# Nanobody variants against uroporphyrinogen-III C-methyltransferase

A lone tryptophan stands out among the many charged side chains of a mostly helical site on bacterial uroporphyrinogen-III C-methyltransferase, the target of this nanobody. Every structure and ranking here comes from computer prediction, with nothing measured in an assay.

Target sequence: MYSIQCKRIYEEKTDKDGFRILTDRLWPRGITKERAALDNWAKEMSPSTFLRKTFNHKEENFPLFEKQYWEELEKNPEKEQFIALVREHLAHENVTLLYATKEERFNQAVVMEGWLKEKLSEEAKEHSA

Starting nanobody: DVQLVESGGGLVQPGGSLRLSCAASGFTFSDYSMGWFRQAPGKEREFIGAISWSVNIEYYAVSEKGRFTISRDNSKNTLYLQMNSLRPEDTAVYYCAAKLYSLHSIFSGTGLYWGQGTLVTVSS

Here is the predicted structure of the unmutated complex.
Amino acid sequence: MYSIQCKRIYEEKTDKDGFRILTDRLWPRGITKERAALDNWAKEMSPSTFLRKTFNHKEENFPLFEKQYWEELEKNPEKEQFIALVREHLAHENVTLLYATKEERFNQAVVMEGWLKEKLSEEAKEHSA
Amino acid sequence: DVQLVESGGGLVQPGGSLRLSCAASGFTFSDYSMGWFRQAPGKEREFIGAISWSVNIEYYAVSEKGRFTISRDNSKNTLYLQMNSLRPEDTAVYYCAAKLYSLHSIFSGTGLYWGQGTLVTVSS
Repeated sequence: MYSIQCKRIYEEKTDKDGFRILTDRLWPRGITKERAALDNWAKEMSPSTFLRKTFNHKEENFPLFEKQYWEELEKNPEKEQFIALVREHLAHENVTLLYATKEERFNQAVVMEGWLKEKLSEEAKEHSA
Repeated sequence: DVQLVESGGGLVQPGGSLRLSCAASGFTFSDYSMGWFRQAPGKEREFIGAISWSVNIEYYAVSEKGRFTISRDNSKNTLYLQMNSLRPEDTAVYYCAAKLYSLHSIFSGTGLYWGQGTLVTVSS
């Protein structure tokens, strides 16, 4: 079974990464497009500039950030196309959400992972009914 | 069916400790964010702390930091609350709560699955 996972963009690419999506709004410093090897840059689905700046990767801000980014994702006009893209690739490969920050736990990729998994889980229940 | 059953409540003296358990069934436990709440008589339900589904990130209400520890054991489908240095004002019914993937829903207290609660009384 294929899964959605998070990975720091500076780690070595592996075949187990599958479909590679960058979740940062700004291009990560110190990495070329060739080395990043992205299949997609979800710039339109990344946190807004305002939210990114107010969060600033601080642990104490993460609960509010998670709430606000989740709301941005829910209201994003591109969300259905993005969910469909992820669903399509999960049928035959893993989907890896890439992030630049050294903070593995309090980042936007983790929030997006949870949101996608919830959306795809809801779709499976609706279809089964 | 999602079911959450709290246990471990009881009468304890001030300064004492208690460990609450929340046994979960009917869902894939590791996919759920979990939280603890309490409700004292005549008060609104109060958030104590949460633990995320993904990397076991723990968040606490500021007032409870340092006395209470949230943990989970995914192999036993159980959420825990370790309470130390208990005070009479900690007397309340303690509830565990769960939400699929969404950590922020735990903080807001909306749309959650709830247990029936376990009573903790801190009194001489």

Numbering is sequential along each chain and follows no antibody scheme. The nanobody meets the site through its CDR2 and CDR3 loops, and all mutations are in the nanobody. Each variant is made from and compared with the baseline, the best design so far.

1. What does H104W do in CDR3? The variant ranks lower than the starting design. The binder's His104 hydrogen-bonds to target Glu66 through both backbone and side chain, and rests against Glu66, Lys67 and Trp70. With tryptophan, the nanobody cannot be placed reliably, perhaps because the larger ring cannot reproduce histidine's polar fit.

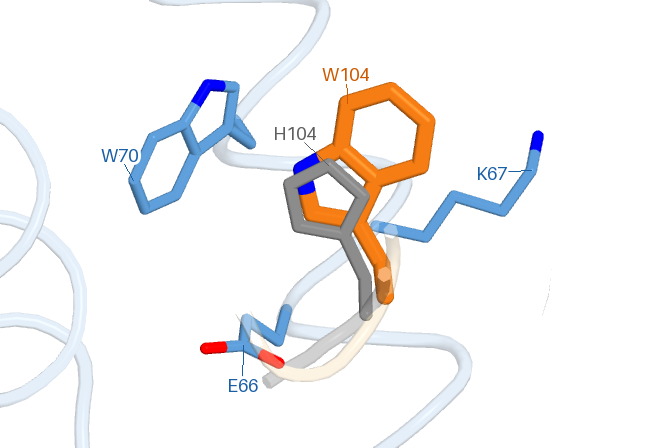
H104W is shown with the old side chain in gray, the new one in orange, and target Glu66, Lys67 and Trp70 in blue. Here and below, any dashes link polar atoms that lie close in one sampled model; the text counts only contacts that most of the models share.

2. How does Y101G, also in CDR3, fare? It is predicted to bind more weakly. The binder's Tyr101 lies across target Gly114, Lys117 and Glu118, where the glycine leaves room on the helix for a ring. The mutation removes the whole side chain, and the modelled complex becomes uncertain.

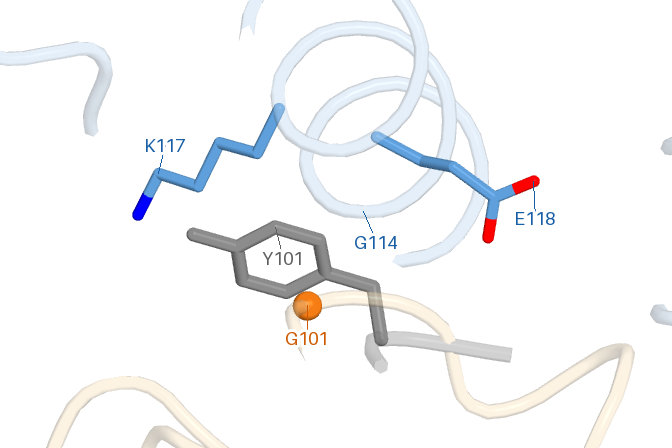
Y101G is shown beside target Gly114, Lys117 and Glu118.

3. Where does L103N rank? It falls below the baseline. Leu103 in CDR3 leans on target Phe62 and makes a backbone hydrogen bond to target Glu66. The variant has no dependable binding geometry, but polar asparagine is plausibly a poorer partner than leucine for an aromatic ring.

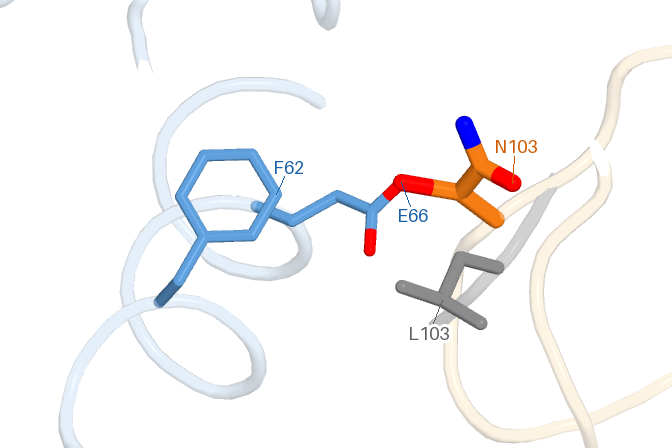
L103N is shown with target Phe62 and Glu66.

4. What follows from Y101L? Predicted binding is weaker. Leucine is hydrophobic, but it lacks the flat ring that the binder's Tyr101 lays over target Gly114, Lys117 and Glu118. Shape and reach may therefore matter here, although the variant's own contacts are too uncertain to read.

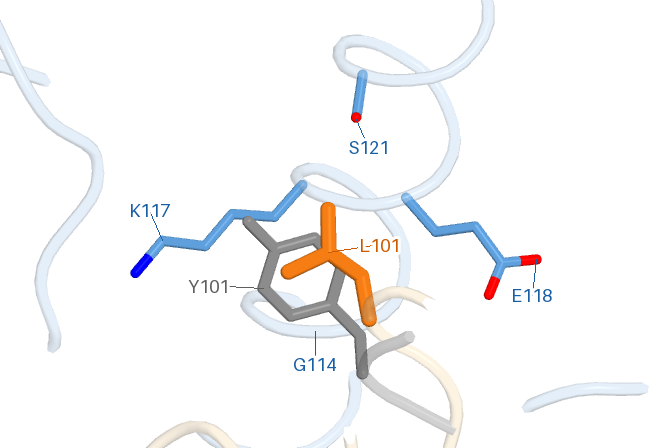
Y101L appears with target Gly114, Lys117, Glu118 and Ser121.

5. How does L103K compare? It ranks lower, so the starting design remains the baseline. A charged, flexible chain replaces the binder leucine that touches target Phe62, and the prediction settles on no clear placement. Despite the nearby target Glu66, this position appears to prefer a nonpolar side chain.

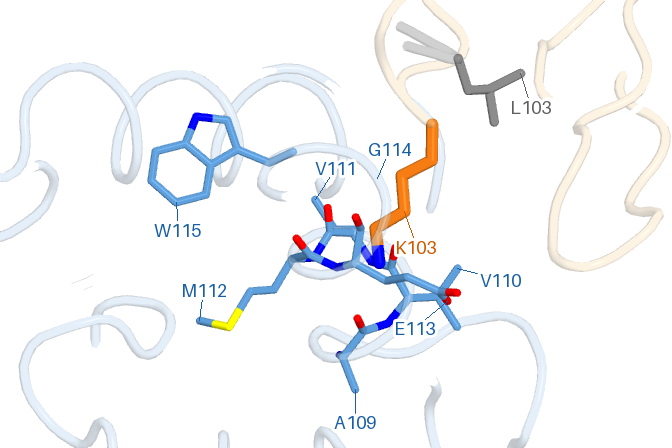
The L103K variant is laid onto the earlier design's pose, with target residues Ala109 through Trp115 drawn.

6. What is the effect of S54Y in CDR2? The ranking is essentially unchanged. The binder's Ser54 only grazes target Val110, whereas tyrosine sits against both Val110 and Phe62. Meanwhile, binder Trp53 loses its contact with target Lys117, which may cancel the gain. Serine is retained.

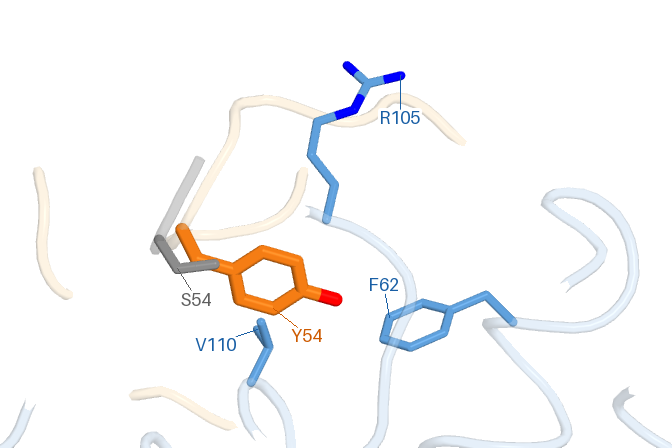
S54Y is shown with target Phe62, Arg105 and Val110.

7. What happens with S102R in CDR3? This variant is predicted to bind far more tightly and becomes the baseline. The binder's Ser102 hardly reaches target Glu66 and Trp70. Arginine stretches along Trp70 and forms a salt bridge with target Glu118, which together seem to outweigh the like charge of target Lys119 nearby. Elsewhere, binder Tyr59 gains a hydrogen bond to the backbone of target Glu59, and binder His104 loses its packing against Glu66 while keeping its hydrogen bonds.

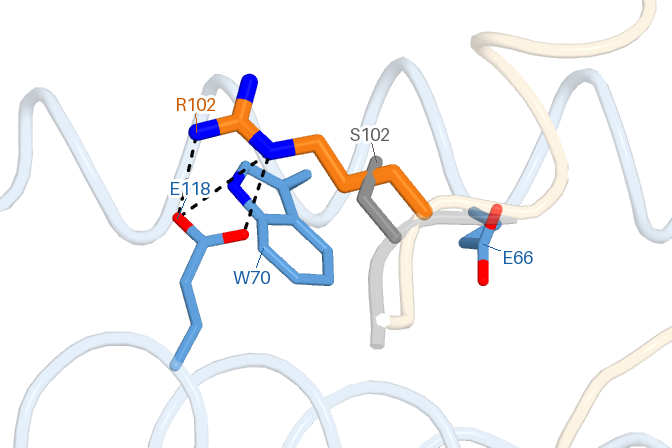
S102R is shown with target Glu66, Trp70 and Glu118.

8. How does R102I fare against this baseline? It ranks far lower. Isoleucine has no charge to pair with target Glu118 and less length than arginine to lay along target Trp70. No trustworthy complex emerges, which suggests that hydrophobic bulk alone is insufficient here.

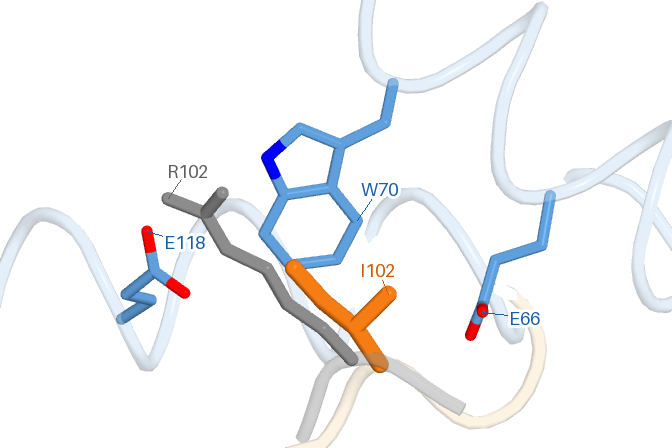
The R102I variant is laid onto the earlier design's pose, beside target Glu66, Trp70 and Glu118.

9. What about R102G? Binding is expected to be much weaker. Glycine has nothing to replace arginine's contacts with target Trp70 and Glu118, and it may also loosen the loop. The nanobody's position becomes uncertain, and Arg102 stays in the baseline.

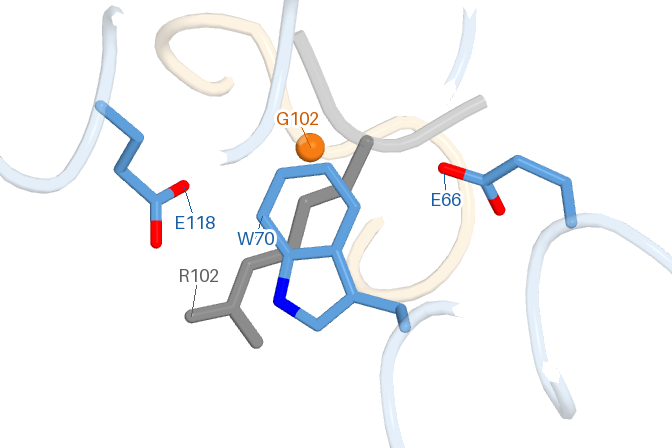
R102G appears with target Glu66, Trp70 and Glu118.

10. Where does H104G rank? It lands far below the baseline. The mutation removes the ring that hydrogen-bonds to target Glu66 and touches target Lys67 and Trp70, leaving no well-defined complex. Since tryptophan also ranks lower here, histidine's particular size and polarity seem to be what fits.

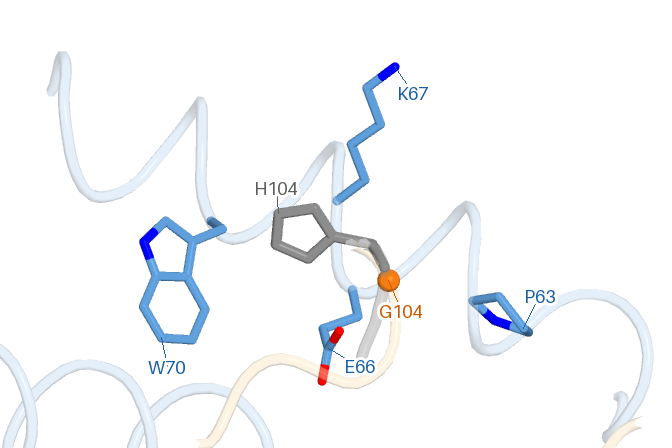
H104G is shown with target Pro63, Glu66, Lys67 and Trp70.

11. What does L103I do? The variant is predicted to bind more weakly. Isoleucine keeps the backbone hydrogen bond to target Glu66 but loses leucine's contact with target Phe62. The side chains are isomers, so shape is the likely cause: isoleucine branches next to the backbone, while leucine carries its bulk farther out.

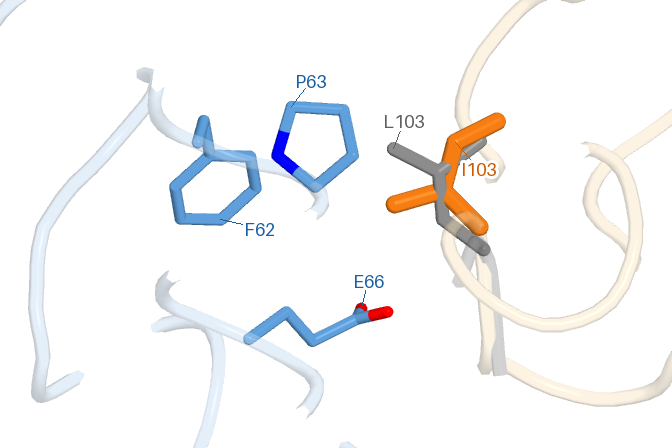
L103I is shown beside target Phe62, Pro63 and Glu66.

12. How does F107Y in CDR3 compare? It ranks lower. Tyrosine keeps phenylalanine's contact with target Pro63 and adds a hydrogen bond to that residue's backbone. Binder Asn56 gains a backbone hydrogen bond to target Arg105, and binder Ile57 and His104 gain packing against target Phe62 and Glu66, respectively. However, binder Ile57 and Tyr59 both let go of target Glu59. That loss may outweigh the additions, though the contacts do not settle it.

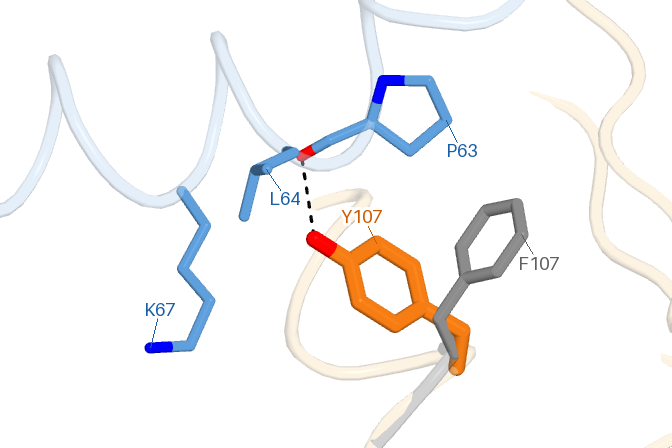
F107Y is shown with target Pro63, Leu64 and Lys67.

13. What comes of I57T in CDR2? Predicted binding stays about level. The binder's Ile57 touches target Glu59, Arg105 and Phe106, and the smaller, more polar threonine gives up only Arg105. That contact appears to contribute little, and the baseline keeps isoleucine.

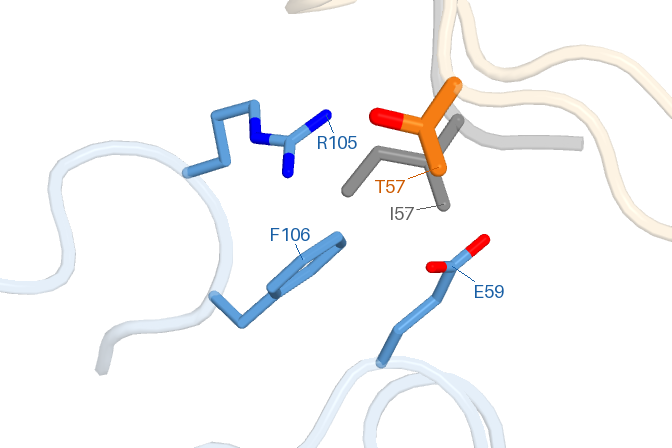
I57T appears with target Glu59, Arg105 and Phe106.

14. How does F107V fare? It ranks higher and is carried forward with S102R. Valine rests on target Pro63 as phenylalanine does, so the changes lie elsewhere. Binder Ile57 now meets target Phe62, binder Tyr59 meets target Glu60, and binder His104 reaches Pro63. A smaller side chain may let the loops settle more closely. Ile57 and Tyr59 again release target Glu59, so that loss alone is unlikely to explain the result for F107Y.

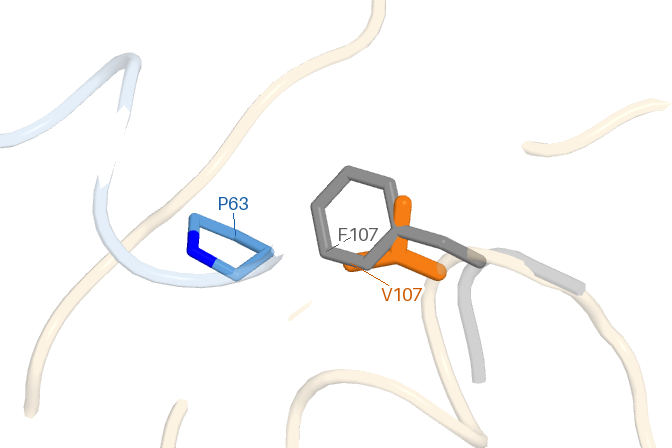
F107V is shown beside target Pro63.

15. What is the effect of Y101F? Weaker binding is predicted. Phenylalanine keeps tyrosine's contacts with target Lys117 and Glu118 but no longer touches target Gly114. Only the hydroxyl is missing, so it may help seat the ring, even though no hydrogen bond is seen for it.

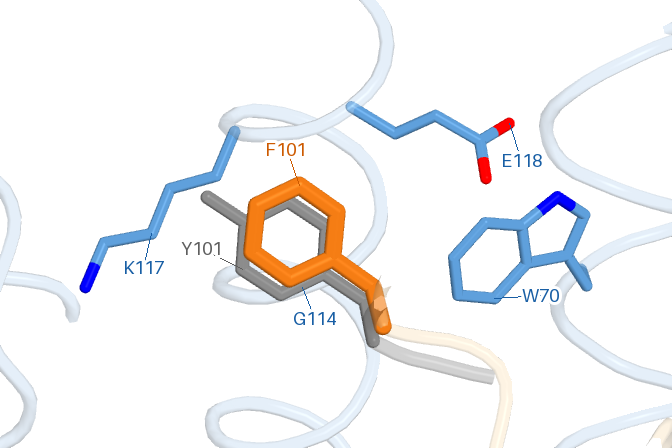
Y101F is shown with target Trp70, Gly114, Lys117 and Glu118.

16. Where does Y101H stand? It ranks far lower than the baseline. Histidine likewise holds on to target Lys117 and Glu118 and loses Gly114, so the contacts do not explain the larger drop. Its smaller, more polar ring may cover the helix less well.

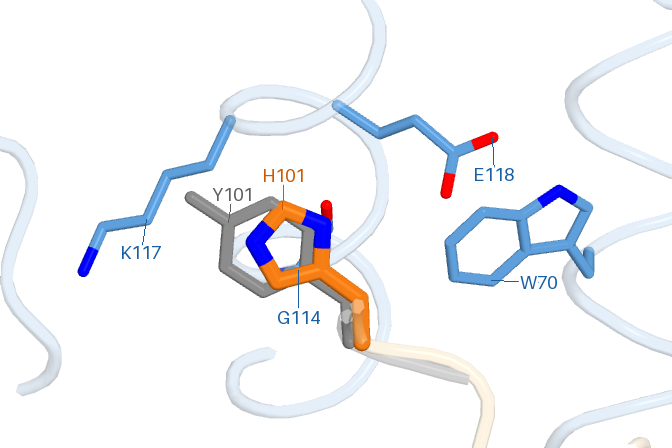
Y101H appears with target Trp70, Gly114, Lys117 and Glu118.

17. What happens with V55R in CDR2? The variant is predicted to bind more tightly, and the mutation is kept. The binder's Val55 touches only target Arg105. Arginine preserves that contact, adds a backbone hydrogen bond to it, reaches target Val110 and forms a salt bridge with target Glu113. Length and complementary charge probably both help. Binder Ile57 trades target Arg105 for Glu59, binder Glu58 gains a backbone hydrogen bond to target Glu59, and binder Leu103 now touches target Pro63.

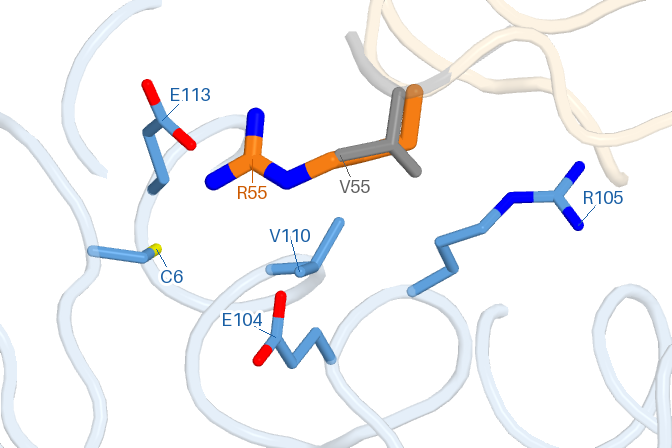
V55R is shown with target Cys6, Glu104, Arg105, Val110 and Glu113.

The best design overall is V55R/S102R/F107V, which ranks far higher than the start and has a confidently predicted interface.

Final nanobody: DVQLVESGGGLVQPGGSLRLSCAASGFTFSDYSMGWFRQAPGKEREFIGAISWSRNIEYYAVSEKGRFTISRDNSKNTLYLQMNSLRPEDTAVYYCAAKLYRLHSIVSGTGLYWGQGTLVTVSS

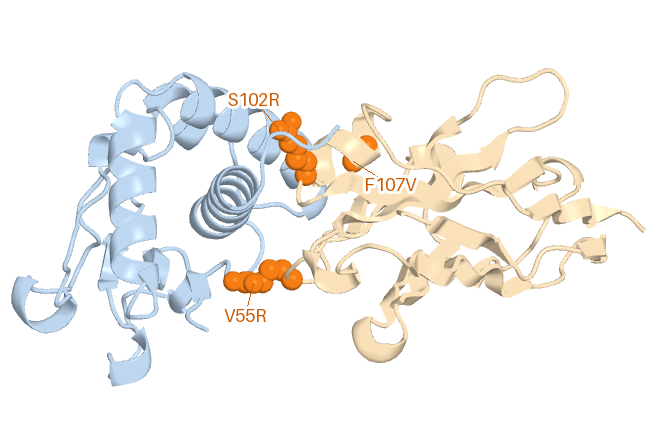
The whole final complex shows the target in pale blue and the binder in pale orange, with the V55R/S102R/F107V side chains as orange spheres.

Against this target, the predictions favor an interface carried by binder positions 101 to 104 in CDR3. They prefer tyrosine at 101 over target Gly114, arginine at 102 to span target Trp70 and Glu118, leucine at 103 against target Phe62, and histidine at 104 to hydrogen-bond with target Glu66. Around that core, they favor a compact valine at binder position 107 beside target Pro63, and a long, positive arginine at binder position 55 that reaches target Glu113. Binder Trp53, Ile57 and Tyr59 supply further packing, and positions 54 and 57 tolerate the mutations tried.

The predictions argue against glycine at binder positions 101, 102 and 104, a polar or charged side chain at 103, and a bulky ring such as tryptophan at 104 or tyrosine at 107. Even close substitutes such as Y101F and L103I rank lower, so the core appears to need a precise shape as well as suitable chemistry.